Engineer: The target is a PepSY-like domain-containing protein from a Saprospiraceae bacterium, and the binder is an 86-residue minibinder.

Target sequence: MNRSKSLLPFLILLLFLGVSCDDEGPFVDLPVSIQSYLDANYPDAEMEESELDTLCTGMAVYEVELEVNDDEELELTFDTDGNLLFTETEISAGSLPTAVTNTVETAHPGQAIEEADRLDFPDGSVQYEVELGGSNPVELLVSADGEVICEEAGDTDDEE

Starting binder: KFVRQLRRQLDFFERMLAHPKSRAQLRAVVAVFLGKYERYRRKLVARRAAYAGNGGLADRVREVDELLRQIDAVHRQALAAERALQ

In silico complex, binder last:
């Protein structure tokens, strides 16, 4: 009886070889349903990171970052039941819709955009995540029409 | 998001190279890091250039420069470990 070899990313294979420490590093244990989804839909992708997080709406989620090709990355967000909520890709700030950039500038005048991401939902809708840098970093989730869905404090190096 | 995620990854490799629990673990960590080094460094250089074009992101430039020093140090550690495992 031949078992199909897993096409799991090399870093996940490293965890199976007993590479672990008190700090799990850039990975968390994923539910089997999420592992199965990744194996079925991204059999050749390499996992770069997985994390348990909370959306600004308060929902607990798993976030999985894959390298799909050389220099092409995809982030997938799942609920804790293993359902895909959306995928996310980084875009240039110049690719943001004017409605989104107007909203961000109005809410945070003159604050630099350090990262912009496009969120693609299964129903075909799109949202944008905009990260603002500087001394008071913030992260905004904005609809394609420029409506702020939520806002939270951005990443700081000092608290980690 | 970029700086936090890459710092977590580099901190992980640095700790594993400094305090391996077994020879097999060290060999695996070295192989994984060396396979990722060129891509990770390319991403850091590109992101530094993007941040340097905006004066409001000077703190991020400094953080990326710290990560560039860190990744090069981890790279030297990984190469030394690779030679020792031969």
């Amino acid at each position: 009886m031949n078992r199909s070899k897993s096409l799991l990313p090399f870093l996940i294979l490293l965890l199976f070889l007993g590479v672990s420490c008190d700090d799990e590093g850039p990975f968390v244990d994923l539910p089997v349903s999420i592992q199965s989804y990744l194996d079925a839909n991204y059999p050749d992708a390499e996992m770069e990171e997985s994390e348990l997080d909370t959306l600004c709406t308060g929902m607990a989620v798993y976030e999985v970052e894959l390298e799909v090709n050389d220099d092409e990355e995809l982030e997938l967000t799942f609920d804790t039941d293993g359902n895909l909520l959306f995928t996310e890709t980084e875009i240039s700030a110049g690719s943001l819709p004017t409605a989104v950039t107007n909203t961000v500038e109005t809410a945070h005048p003159g604050q630099a955009i350090e990262e912009a991401d496009r969120l693609d939902f299964p129903d075909g809708s799109v949202q944008y995540e905009v990260e603002l840098g500087g001394s008071n970093p913030v992260e905004l989730l904005v609809s394609a029409d420029g409506e702020v869905i939520c806002e939270e404090a951005g990443d700081t190096d000092d608290e980690e | 998001k970029f700086v936090r995620q890459l710092r977590r990854q580099l901190d992980f490799f640095e700790r594993m190279l400094a305090h391996p629990k077994s020879r097999a673990q060290l060999r695996a960590v070295v192989a994984v890091f060396l396979g990722k080094y060129e891509r990770y460094r390319r991403k850091l250089v590109a992101r530094r250039a993007a941040y340097a074009g905006n004066g409001g992101l000077a703190d991020r430039v400094r953080e990326v420069d710290e990560l560039l020093r860190q990744i090069d140090a981890v790279h030297r550690q990984a190469l030394a470990a690779e030679r020792a495992l031969q």

What is the site like?

Analyst: It spans glutamate-rich strands, nearby loops and a nonpolar stretch near the target's N-terminus. Every structure here, and every gain, loss or tie, is a computational estimate, not a measurement. Each step makes one binder substitution in the reference, the best design so far.

Engineer: What does Gln25→Ser do in helix 2?

Analyst: Predicted binding is essentially unchanged, so the reference stays. Glutamine grazes target Val19 and serine grazes target Leu17, suggesting that neither contributes much here.

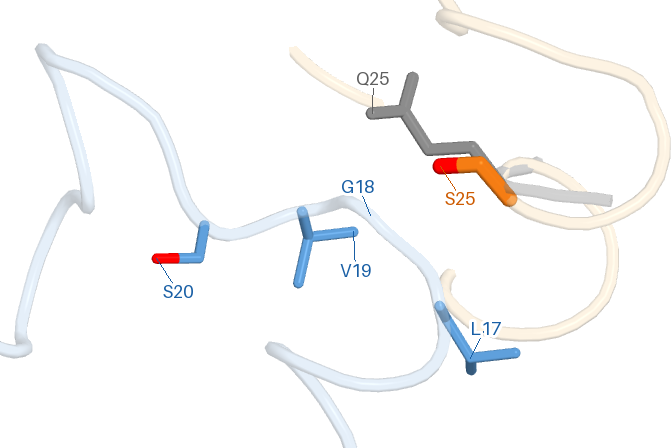
Gln25→Ser near target Leu17 and Val19, with the old side chain gray, the new one orange and target residues blue. In every panel, a dashed line is a polar contact in that particular model; the text counts only contacts that most of the models share.

Engineer: And His19→Gln, in a loop?

Analyst: The calculation favors it, and it becomes the reference. Histidine has no consistent contact, and glutamine only brushes target Asp23. Elsewhere, binder Phe2 gains a backbone hydrogen bond to target Glu115, while binder Gln25 and Val29 settle against target Gly18 and Leu17. The benefit may therefore be indirect.

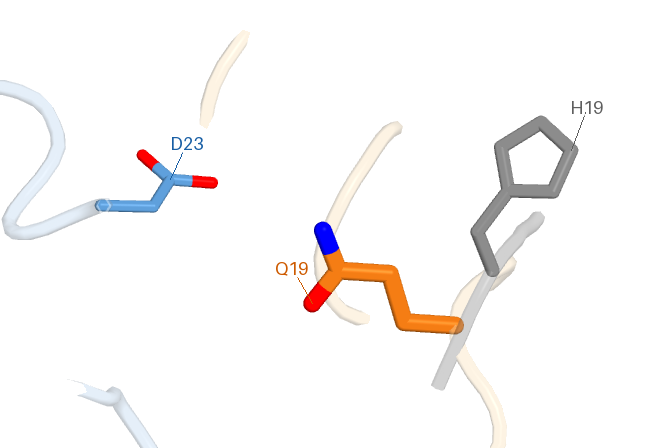
His19→Gln with target Asp23.

Engineer: How does Tyr51→Trp fare in helix 2?

Analyst: Predicted binding is weaker. Both rings rest against target Glu114, and tryptophan adds a hydrogen bond to its backbone. However, binder Arg39 and Arg62 lose salt bridges to target Glu73 and Asp157, so the larger ring may cost more elsewhere than it gains locally.

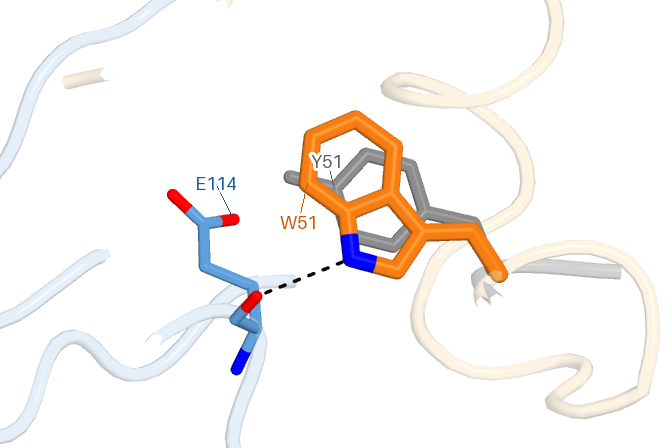
Tyr51→Trp with target Glu114.

Engineer: What about Lys1→Glu at the N-terminus?

Analyst: It is strongly disfavored by the calculation. Lysine forms salt bridges with target Glu75, Glu88 and Glu129, plus backbone hydrogen bonds to Glu131 and Asp155. The variant has no reliable placement, plausibly because a negative side chain is repelled by this acidic cluster.

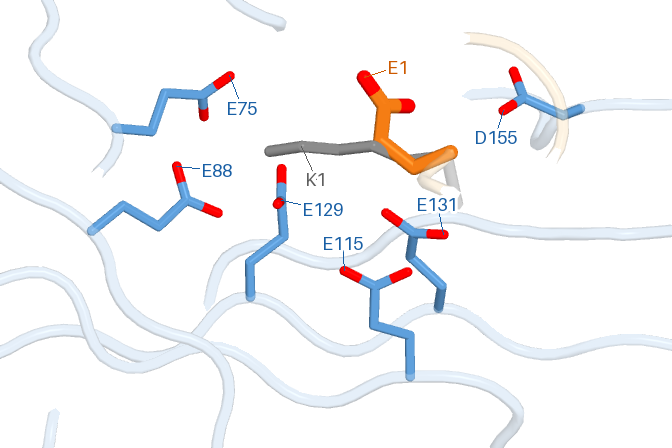
Lys1→Glu laid onto the earlier design's pose, with target Glu75, Glu88 and Glu129.

Engineer: What happens with Glu63→Arg in helix 3?

Analyst: Predicted binding weakens. Glutamate lies against target Asp157 despite their like charges, and arginine touches Asp157 and Asp158 without forming a salt bridge. Binder Lys1 loses its backbone hydrogen bond to target Asp155, and binder Gln25 and Ala28 leave target Gly18 and Phe16. Local charge alone doesn't explain this result.

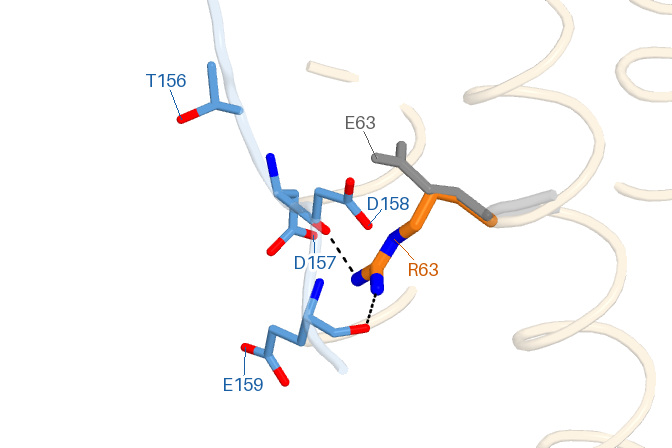
Glu63→Arg with target Asp157 and Asp158.

Engineer: And Leu57→Arg, in the loop before helix 3?

Analyst: Predicted binding is much weaker. Leucine nestles against target Ala112, Glu114 and Gly133, whereas the arginine variant cannot be positioned with confidence. This spot may need a compact nonpolar group, even with an acid nearby.

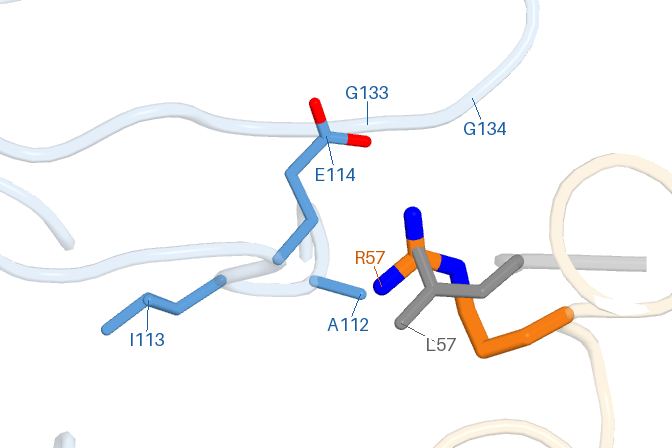
Leu57→Arg laid onto the earlier design's pose, with target Ala112, Glu114 and Gly133.

Engineer: What does Arg62→Lys do in helix 3?

Analyst: The calculation disfavors it. Arginine pairs with target Asp157, but lysine finds no lasting partner, perhaps because it is shorter and lacks the broad guanidinium group. Binder Gln25, Ala28 and Val29 also lose their packing on target Gly18, Phe16 and Leu17.

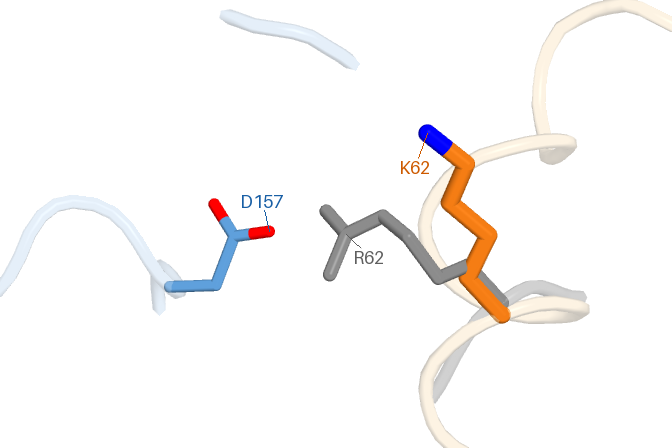
Arg62→Lys with target Asp157.

Engineer: How about Arg39→Ile in helix 2?

Analyst: Predicted binding is far weaker. Arginine forms salt bridges with target Glu48, Glu67 and Glu73 and lies along Glu67. No dependable pose emerges with isoleucine, which presumably leaves those acids without a countercharge.

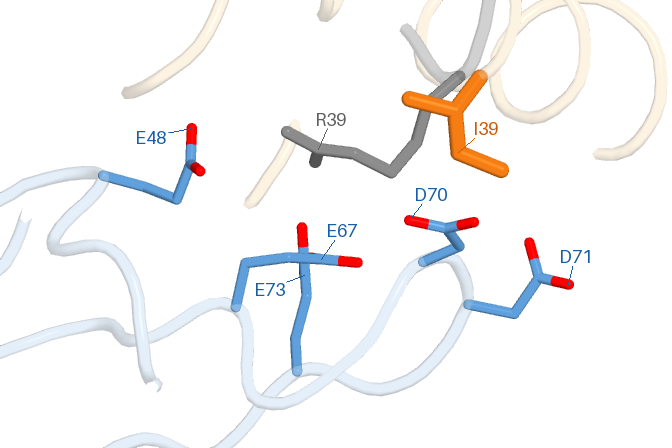
Arg39→Ile laid onto the earlier design's pose, with target Glu48, Glu67 and Glu73.

Engineer: And Arg60→Glu in helix 3?

Analyst: The calculation disfavors it heavily. Arginine packs against target Glu114, forms a salt bridge with it and hydrogen-bonds to the backbone of Asp155. With glutamate the binder's position is uncertain, probably because attraction turns into repulsion.

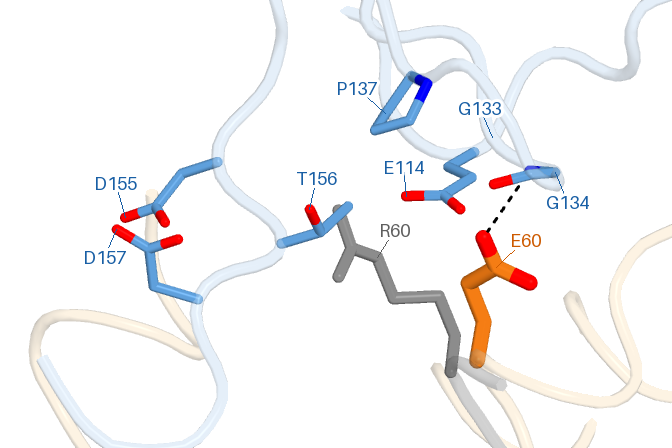
Arg60→Glu with target Glu114 and Asp155.

Engineer: What comes of Val32→Leu in helix 2?

Analyst: It gives weaker predicted binding. Valine sits against target Leu17, while leucine meets target Phe10 instead. Binder Arg39 gains a salt bridge to target Glu46, but binder Gln25, Ala28 and Val29 lose their packing. The longer side chain seems to displace the target's nonpolar stretch.

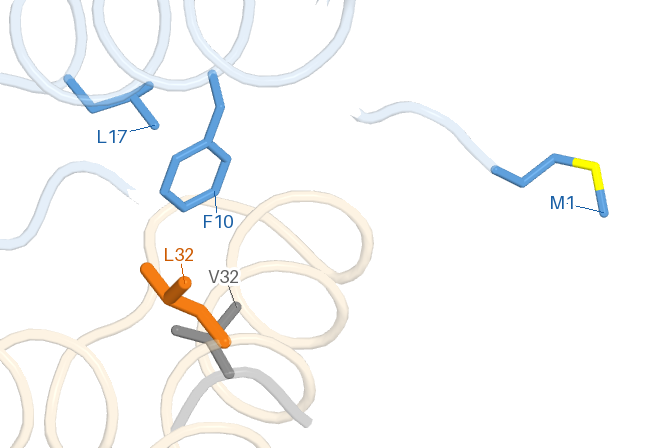
Val32→Leu with target Phe10 and Leu17.

Engineer: What about Arg4→Tyr in helix 1?

Analyst: This step is strongly disfavored by the calculation. Arginine forms salt bridges with target Glu51 and Asp155, whereas tyrosine only skims Asp155 and Glu159. Binder Arg15 also loses its bridge to target Asp23. A neutral ring apparently cannot stand in for the charge.

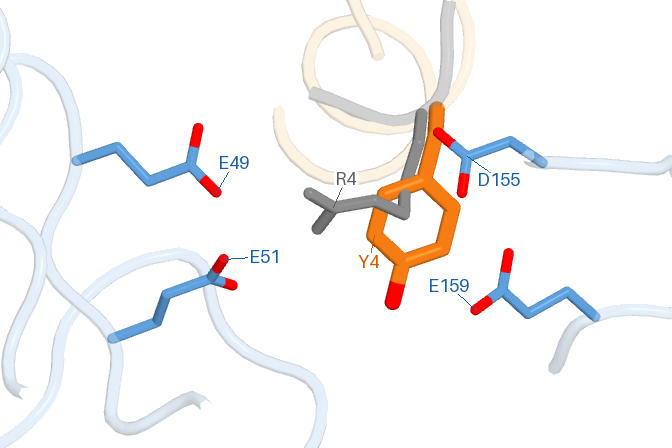
Arg4→Tyr with target Glu51, Asp155 and Glu159.

Engineer: And Phe12→Thr, in the same helix?

Analyst: Predicted binding becomes much weaker. Phenylalanine covers target Val19, Glu24, Gly25, Pro26 and Phe27, while threonine reaches only Gly25 and Pro26. Binder Arg4 and Arg15 lose salt bridges too, suggesting that the broad ring helps seat the whole helix.

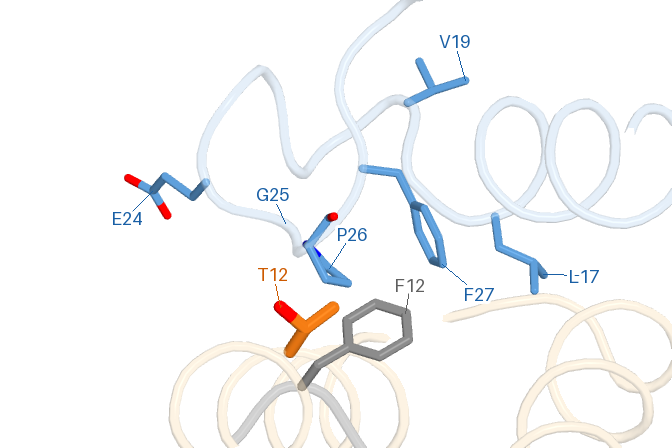
Phe12→Thr with target Val19, Gly25, Pro26 and Phe27.

Engineer: How does Lys21→Tyr fare, in the loop after helix 1?

Analyst: It is disfavored by the calculation. Lysine hardly reaches target Leu17, and tyrosine packs against target Leu14, but the binder shifts. Binder Arg39 gains a bridge to target Glu46, while binder Lys1, Gln9 and Gln25 lose contacts with target Asp155, Pro26 and Gly18. The new packing may pull against the rest of the interface.

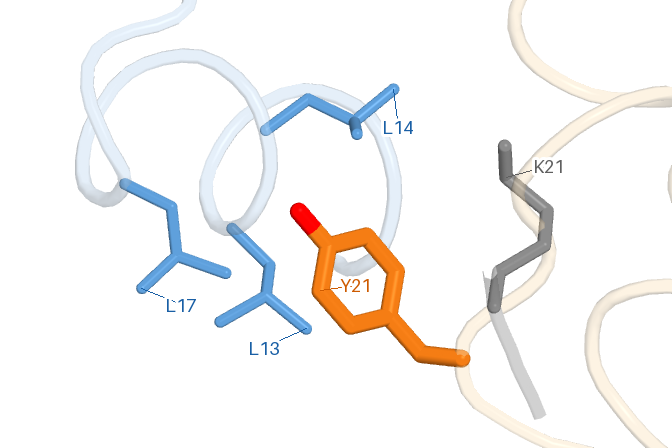
Lys21→Tyr with target Leu14 and Leu17.

Engineer: What does Gln9→Arg do in helix 1?

Analyst: Predicted binding is stronger, making this the new reference. Glutamine rests on target Pro26, whereas arginine lies along target Glu48 and Glu49 and forms salt bridges with both and with Glu73. These appear to outweigh the lost bridges of binder Lys43 and Arg62, and the lost packing of binder Arg4 on target Asp155.

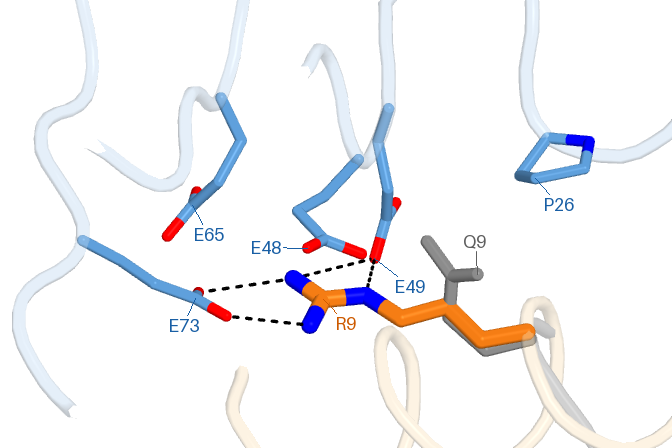
Gln9→Arg with target Pro26, Glu48, Glu49 and Glu73.

Engineer: And Leu57→Tyr, in the loop before helix 3?

Analyst: Here predicted binding is far weaker. Leucine's packing on target Ala112, Glu114 and Gly133 gives way to a hydrogen bond with the backbone of Ile113. The binder moves, and its Phe12, Val29 and Arg47 lose contacts with target Gly25, Leu17 and Glu115. Like arginine, tyrosine may be too large and polar for this spot.

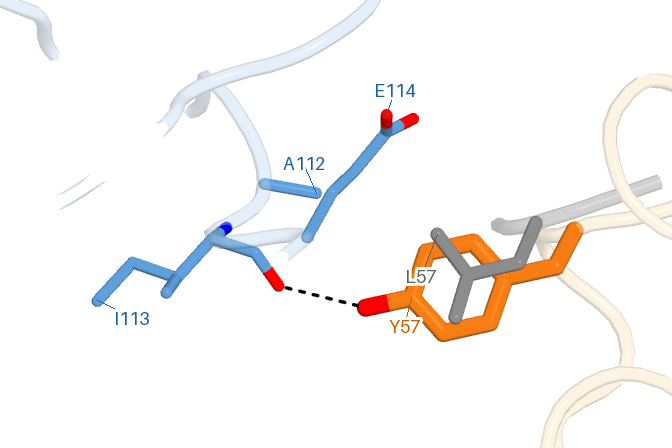
Leu57→Tyr with target Ala112, Ile113 and Glu114, the old binder laid onto the new pose.

Engineer: Which design is best overall?

Analyst: The one carrying Gln9→Arg/His19→Gln. Its predicted binding is much stronger than the starting design's, and its interface is modelled with confidence.

Final binder: KFVRQLRRRLDFFERMLAQPKSRAQLRAVVAVFLGKYERYRRKLVARRAAYAGNGGLADRVREVDELLRQIDAVHRQALAAERALQ

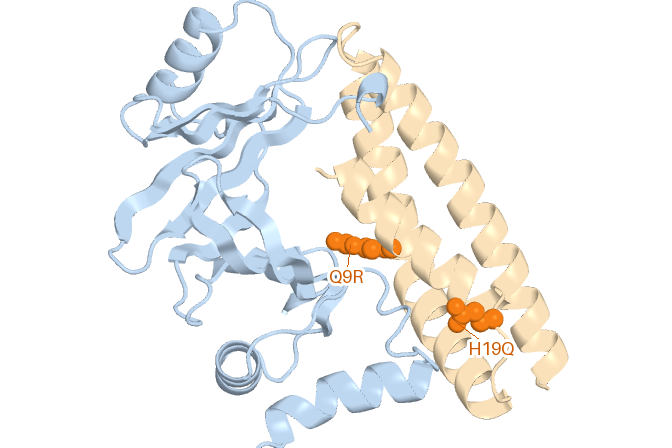
The final complex, with the target pale blue, the binder pale orange and the side chains that differ from the start as orange spheres.

Engineer: So what does this target want from a binder?

Analyst: The predictions favor long, positive side chains aimed into its acidic clusters: binder Lys1 at target Glu75 and Glu88, Arg4 at Glu51, Arg9 and Arg39 around Glu48 and Glu73, and Arg60 at Glu114. They also favor well-fitted nonpolar groups, with the binder's broad Phe12 ring over target Gly25 and Pro26, small Val32 against Leu17, and compact Leu57 beside Ala112 and Gly133. Glutamine is preferred to histidine at binder position 19, and arginine to lysine at 62.

They disfavor removing or reversing the anchoring charges, shrinking binder Phe12, or adding bulk at binder positions 21, 32, 51 and 57. Extra positive charge needs the right place, since arginine is favored at binder position 9 but disfavored at 57 and 63.